The target is a hemerythrin-like domain-containing protein from an unclassified Sphingobium.

Target sequence: MIDHKQLTDEHEELAVIALELRRLMGKQEPDIEAVTRERWRLGYRLAIHLAREDKHVYPELKRHTDARIATLATAYEAEMGSLDQQYRDYMARWNSGGITTHWQGFCTETLAIIDALENRIAREEQELYPMLGRSGTGELPFRR

Starting minibinder sequence: MEKEEIKELKEEVEELKEEFEEELKEIEEEVKGDPKKLKRAKLLKIVLENYVQDLKNINFKSPESYKTAMEEMKKDVKELMKVIKE

Structure prediction before any mutation:
Amino acid sequence: MIDHKQLTDEHEELAVIALELRRLMGKQEPDIEAVTRERWRLGYRLAIHLAREDKHVYPELKRHTDARIATLATAYEAEMGSLDQQYRDYMARWNSGGITTHWQGFCTETLAIIDALENRIAREEQELYPMLGRSGTGELPFRR
Amino acid sequence: MEKEEIKELKEEVEELKEEFEEELKEIEEEVKGDPKKLKRAKLLKIVLENYVQDLKNINFKSPESYKTAMEEMKKDVKELMKVIKE
Repeated sequence: MIDHKQLTDEHEELAVIALELRRLMGKQEPDIEAVTRERWRLGYRLAIHLAREDKHVYPELKRHTDARIATLATAYEAEMGSLDQQYRDYMARWNSGGITTHWQGFCTETLAIIDALENRIAREEQELYPMLGRSGTGELPFRR
Repeated sequence: MEKEEIKELKEEVEELKEEFEEELKEIEEEVKGDPKKLKRAKLLKIVLENYVQDLKNINFKSPESYKTAMEEMKKDVKELMKVIKE
């Protein structure tokens, strides 16, 4: 049985990192050490969270006795997979030195990643996570 | 004193990088039949490469800041490897 609290604690941790990155990028003078440290925290904590979902969330939902939940989980997994690709591309683009010389471009791309992360967190908590632990209700979360 | 201590820490980071890259290579081989796990291992590789390059190139305010960053990295990498393998 997946620990729902661990998943939501990870979401809170990611949200704190995202908030700090927004604050740092809004400062008049760049604090490169702080920005870089928060980027590292974001990278590792995001990767850990995604791996934990792959191991504990999607397998549980896909083996659910209600086939409607298993089908929906498969669709969510496919739909939500793009954040991983976006983050890998972003990290490859901004791997050292250029942050100082291209500060505005870096901030724009970092904010885009943060927006994508926050959107994914919201969808997971509103649509995906409520299906954990369910035993075949007649009512599923609404979809867009 | 701070300059020498940071140089020693940077050498330690290179040793840790080599150790983690060997472990990651083993993990990639172990999980290569599972596309999702392989994707997560490749993400870890990218994040690790960025981290090591930044540790080598960023002028930290103090050796304590550097050591804290190294310890956070070690903890996170080990946790991620564990989750990927399980």

All structures and outcomes described here are computed predictions, not experimental measurements.

## Round 1: D54F

The interaction made by the D54F variant is predicted to be far weaker than that of the starting design, the first incumbent. Binder D54, in the second helix, lies against target T36 and W40 and hydrogen-bonds to W40. Phenylalanine is bulkier and lacks the acceptor oxygens, which may be why it is poorly tolerated. The variant cannot be placed on the target with confidence, so its contacts are unknown.

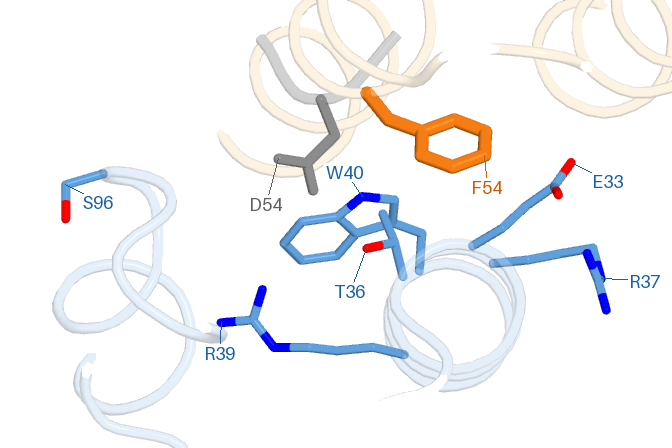
D54F near target T36, R39 and W40, with the old side chain in gray, the new one in orange and target residues in blue. In every panel, a dashed line is a polar contact in that particular model; some don't hold up in repeat predictions, and the text doesn't count them.

## Round 2: D54I

For D54I, the prediction is reduced binding. Isoleucine still touches target T36 but loses both the packing and the hydrogen bond with W40. Binder K61 also loses its salt bridge to target D31, and binder D76 and E79 lose theirs to target R45, despite new hydrogen bonds elsewhere. Both hydrophobic replacements suggest that position 54 needs a polar partner for the tryptophan.

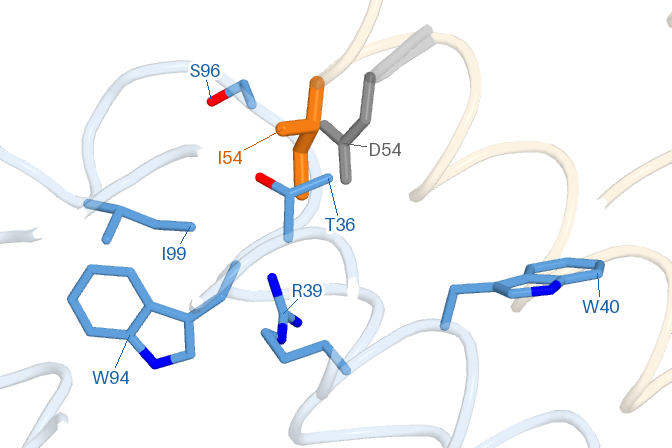
D54I with target T36, R39 and W40.

## Round 3: V83T

The V83T change seems to hurt predicted binding. Binder V83, in the third helix, rests on target R52, whereas threonine rests on A51, and the distant bridge from binder K61 to target D31 disappears. Threonine has nearly the shape of valine but trades a methyl group for a hydroxyl, so the site probably prefers a nonpolar surface.

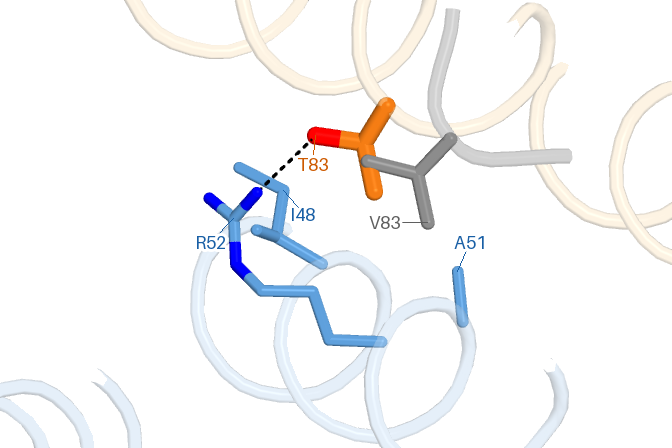
V83T with target I48, A51 and R52.

## Round 4: S65D

With S65D, the binder may well bind less avidly, according to the prediction. Binder S65, in the third helix, only grazes target E33, and aspartate puts a negative charge beside that glutamate. Repulsion is a likely reason why binder K61, in the nearby loop, loses its backbone hydrogen bond to target E33 and its salt bridge to D31.

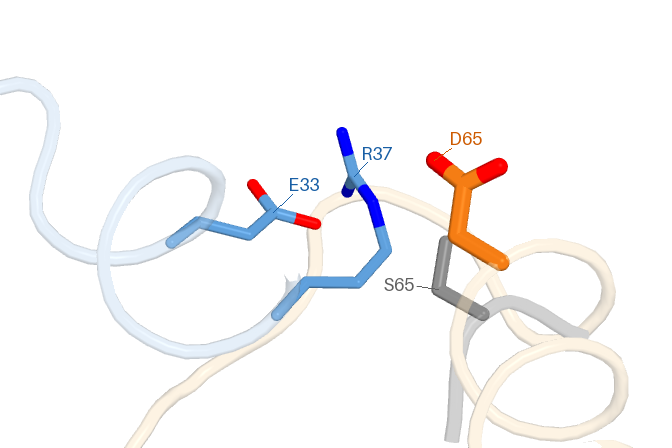
S65D with target E33 and R37.

## Round 5: S65E

Per the model, S65E probably impairs recognition of the target. The longer acid also lies close to target E33, and binder K61 loses the same interactions. Since added length brings no relief, the charge itself appears to be the trouble.

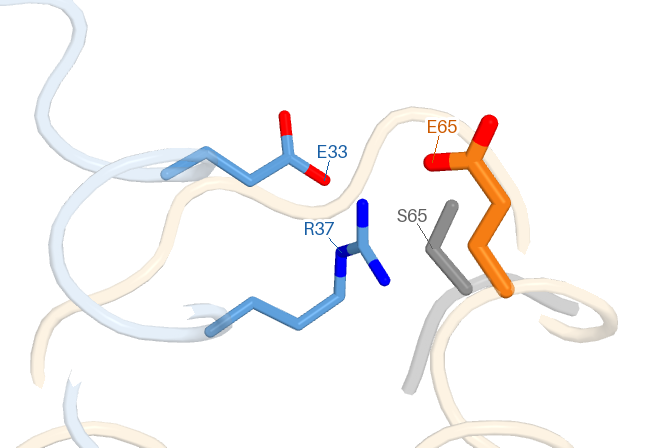
S65E with target E33 and R37.

## Round 6: L43F + I46F

As a result of L43F + I46F, predicted affinity is gained, and this variant becomes the incumbent. Both positions lie in the second helix. F43 keeps the leucine's contacts with target A47 and R88 but not Y87. F46 extends beyond R88, the isoleucine's partner, to target M91 and A92. Binder N50 loses its hydrogen bond to the backbone of target M91.

Broad aromatic rings plausibly cover the methionine, alanines and arginine stem better than the smaller side chains do. The gain belongs to the pair, since neither substitution is tested alone.

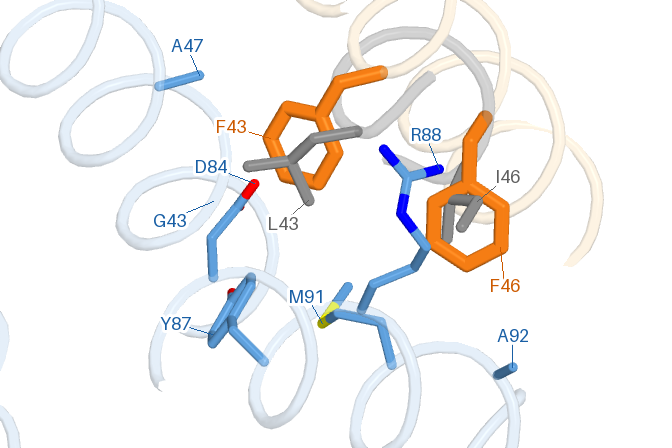
L43F + I46F with target A47, Y87, R88, M91 and A92.

## Round 7: E79Q

In the model, the interaction made by the E79Q variant keeps about the strength of the incumbent's. Binder E79, in the third helix, forms salt bridges with target R45 and R52 and leans on I48. Glutamine keeps the I48 contact and hydrogen-bonds to R45, while binder E72 loses its bridge to target R37. A neutral polar group of the same reach apparently suffices. The incumbent retains E79.

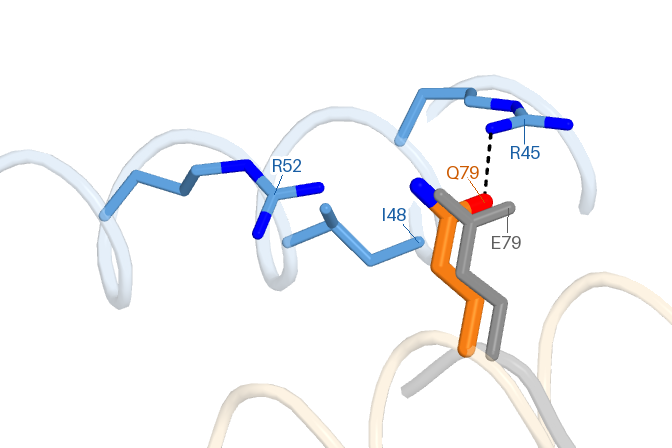
E79Q with target R45, I48 and R52.

## Round 8: L48K + V83L

L48K + V83L is predicted to do little to binding, and the incumbent stands. Binder residue 48, in the second helix, hardly reaches target Y44 as either leucine or lysine. L83 adds target I48 to the valine's contacts with A51 and R52, but binder I58 and E86 lose their packing on target S96 and K55, respectively. The result fits a nonpolar preference at 83, although opposing effects of the two substitutions could be hidden.

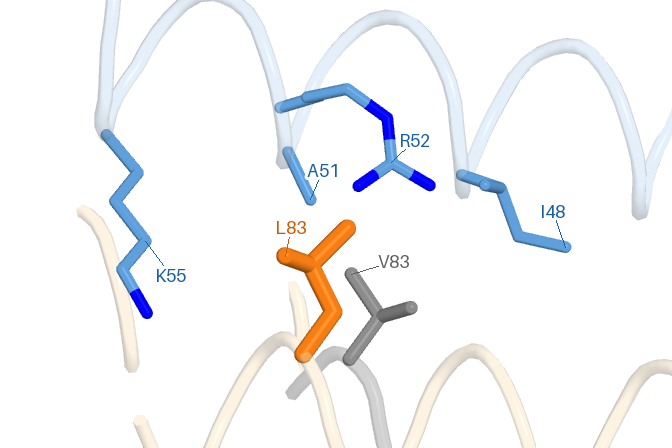
V83L with target I48, A51 and R52.

## Round 9: V47L

The V47L change seems to help greatly, giving a large predicted gain and a new incumbent. In the middle of the second helix, binder V47 touches only target Y44. Leucine reaches W40 and G43 as well, and the backbones of binder L47 and L48 now hydrogen-bond to target Y44.

Glycine has no side chain, so target G43 probably leaves a hollow between the aromatic residues that leucine fills better than valine. Leucine is also generally more at home in a helix.

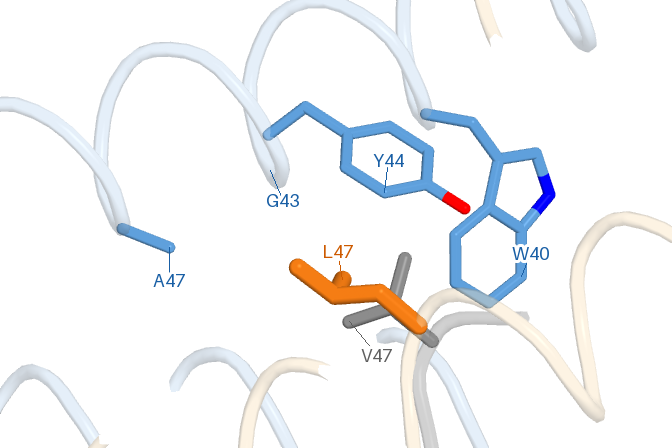
V47L with target W40, G43, Y44 and A47.

## Round 10: K36L + F60W

With K36L + F60W, the binder is expected to bind much as before, and neither substitution is kept. Binder K36, in the second helix, touches target D54 and forms a salt bridge with E77, but also sits near the positive K62. Leucine keeps only the D54 contact. In the binder's loop, W60 rests on target E33 just as F60 does, so the larger ring finds no new partner.

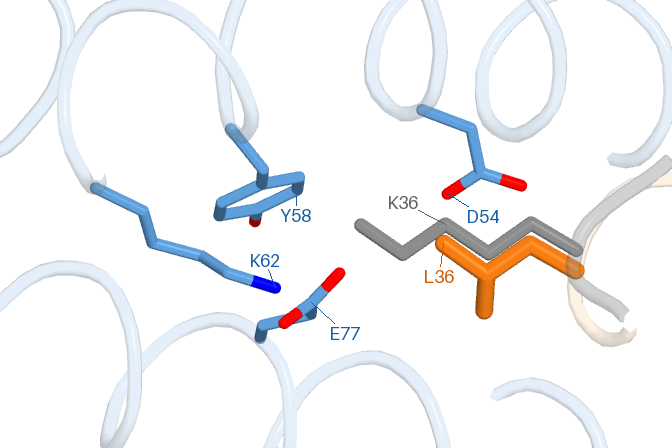
K36L with target D54, K62 and E77.

## Round 11: V77L

Per the model, V77L probably weakens recognition, so the incumbent stays. Valine and leucine both meet target Y44 from the third helix. Binder L47, however, loses its backbone hydrogen bond to that tyrosine, while binder D54 gains a salt bridge to target R39. The larger residue may disturb the fit around Y44, though the contacts do not settle the cause.

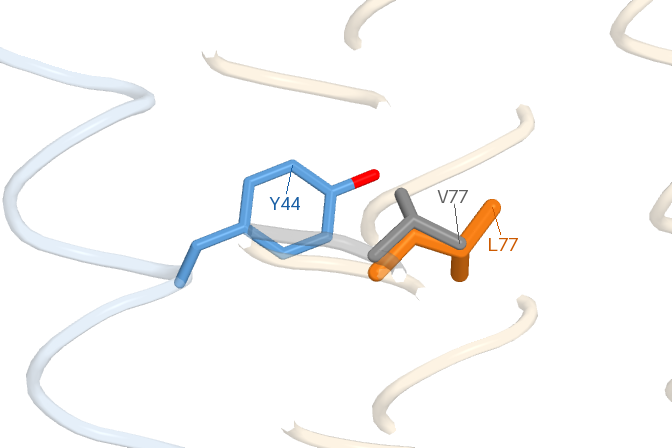
V77L with target Y44.

## Round 12: E72A + D76E

As a result of E72A + D76E, both in the third helix, predicted affinity is lost, and the pair is dropped. Alanine gives up the salt bridge from binder E72 to target R37 and finds no lasting contact. E76 preserves the aspartate's packing on target Y44 and its bridge to R45. Elsewhere, binder L44, K61 and A69 lose contacts with target Y44, D31 and R37, respectively. Either the missing charge or the longer acid could be responsible.

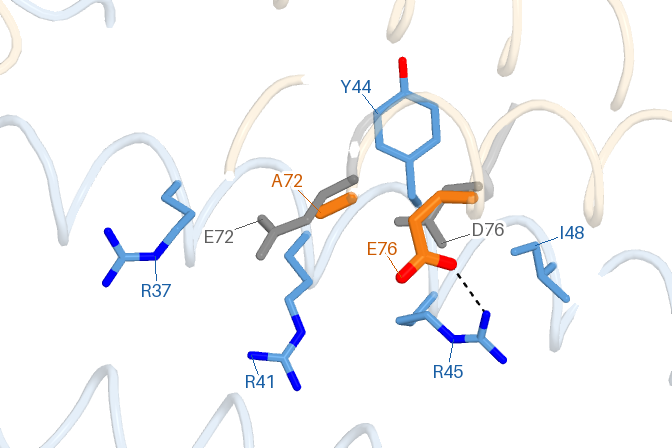
E72A + D76E with target R37, R41, Y44 and R45.

## Round 13: K36L

Alone, K36L gives an interaction with about the incumbent's predicted strength, and it is not adopted. Leucine again touches target D54, shedding both the attraction to E77 and the repulsion from K62. These effects may cancel, or may simply be small. Comparison with round 10 suggests that F60W is also close to neutral.

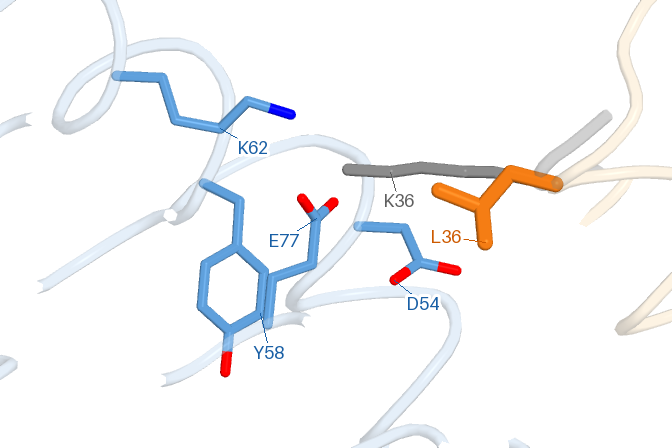
K36L with target D54, Y58, K62 and E77.

## Round 14: F60V + E79D

For F60V + E79D, the model calls for reduced binding, leaving the incumbent in place. V60 still touches target E33. The shorter D79 loses the salt bridges to target R45 and R52 and scarcely reaches I48. Packing around target W40 also rearranges, and binder L47 loses its hydrogen bond to target Y44. Given that glutamine is tolerated at 79, reach may matter more than charge, but the smaller residue at 60 could share the blame.

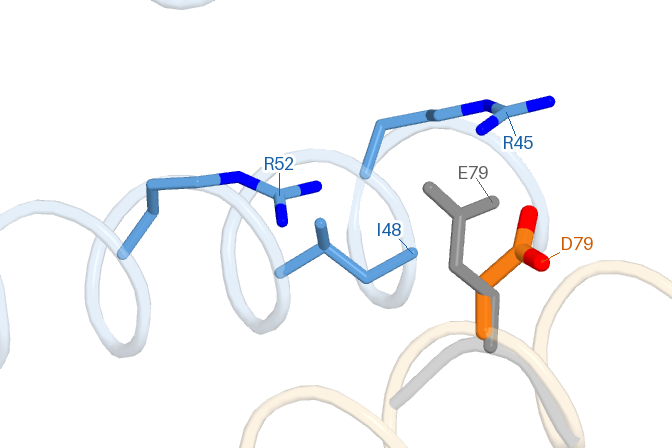
E79D with target R45, I48 and R52.

## Round 15: K39R + D76N

The K39R + D76N change seems to leave predicted binding about the same, and the incumbent holds. Binder K39, in the second helix, only brushes target G81 and D84, whereas arginine hydrogen-bonds to the G81 backbone and forms a salt bridge with D84. N76 stays on target Y44 and exchanges the bridge to R45 for a hydrogen bond. Binder L44, L47 and L48 lose interactions with target Y44, which may offset what the arginine adds.

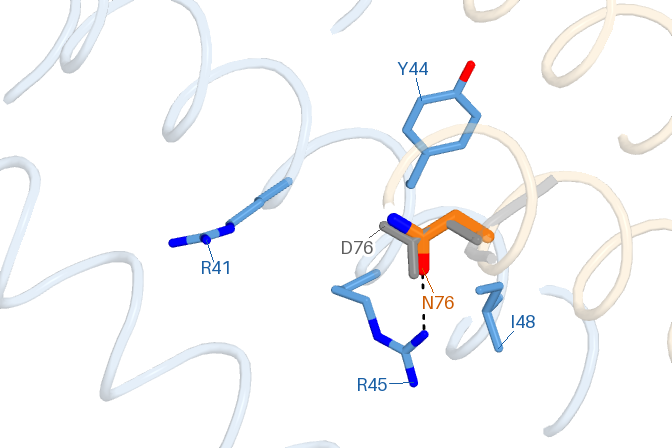
D76N with target R41, Y44, R45 and I48.

## Round 16: Y51Q + D76N

With Y51Q + D76N, the binder is predicted to bind more avidly, and this variant becomes the incumbent. Binder Y51, in the second helix, lies against target W40 and Y44. Glutamine keeps both contacts and adds a hydrogen bond to Y44, while N76 again hydrogen-bonds to target R45. Binder D54 and L55 gain packing on target W40 as F46 and L47 lose it, and binder F43 picks up target Y87.

A slimmer, flexible amide may fit between the target's rings more easily than tyrosine. Round 15 hints that Q51 contributes, but neither substitution is isolated. The backbone hydrogen bond from binder L47 to target Y44 disappears here too, so it is apparently dispensable.

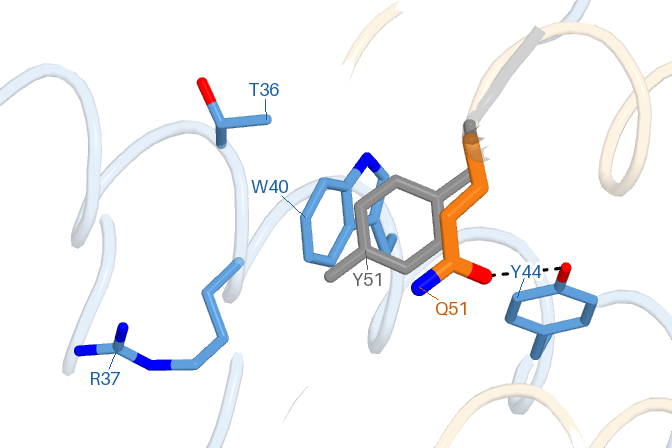
Y51Q with target W40 and Y44.

## Round 17: R40N

Per the model, R40N probably leaves recognition intact, and the incumbent keeps its arginine. Binder R40, in the second helix, lies on target L50 and A51 and forms salt bridges with target D54 and D84. Asparagine retains A51 and hydrogen-bonds to target D54, which also gains a salt bridge from binder K39. The neighboring lysine may compensate for the lost charge.

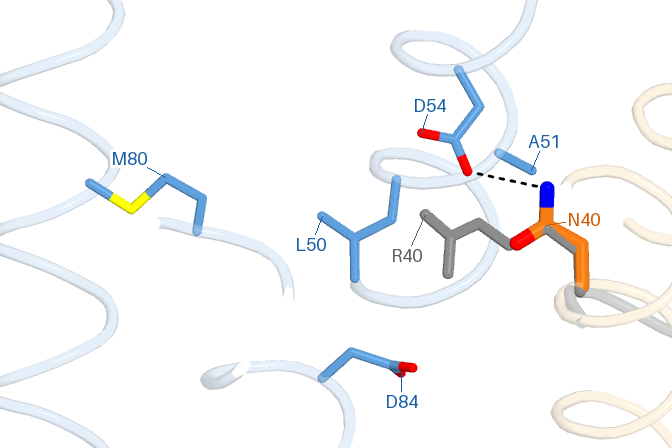
R40N with target L50, A51, D54 and D84.

## What the predictions favor

The best design overall comes from round 16 and carries L43F + I46F + V47L + Y51Q + D76N. Its interface is modelled with confidence, and its predicted binding is far better than that of the starting design.

Final sequence: MEKEEIKELKEEVEELKEEFEEELKEIEEEVKGDPKKLKRAKFLKFLLENQVQDLKNINFKSPESYKTAMEEMKKNVKELMKVIKE

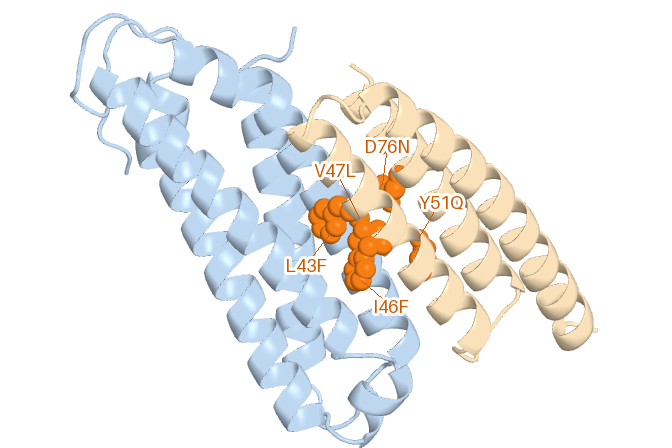
The final complex, with the target in pale blue, the binder in pale orange and side chains that differ from the start as orange spheres.

The predictions favor a closely fitted center around target W40, G43 and Y44. Leucine at binder position 47 gives the clearest gain. Phenylalanines at 43 and 46, favored as a pair, cover the adjoining target surface of A47, Y87, R88 and M91. Glutamine at 51 and asparagine at 76, also favored together, supply hydrogen bonds to target Y44 and R45. Binder 54 does best as aspartate, hydrogen-bonded to target W40.

Toward the edges, the predictions favor a nonpolar residue at binder 83 and a long polar one at 79, facing target R45 and I48. Charge appears negotiable at binder 36, 40 and 79, where neutral replacements change little. The substitutions to avoid are hydrophobic residues at binder 54, acids at 65 beside target E33, threonine at 83 and leucine at 77, along with the pairs E72A + D76E and F60V + E79D.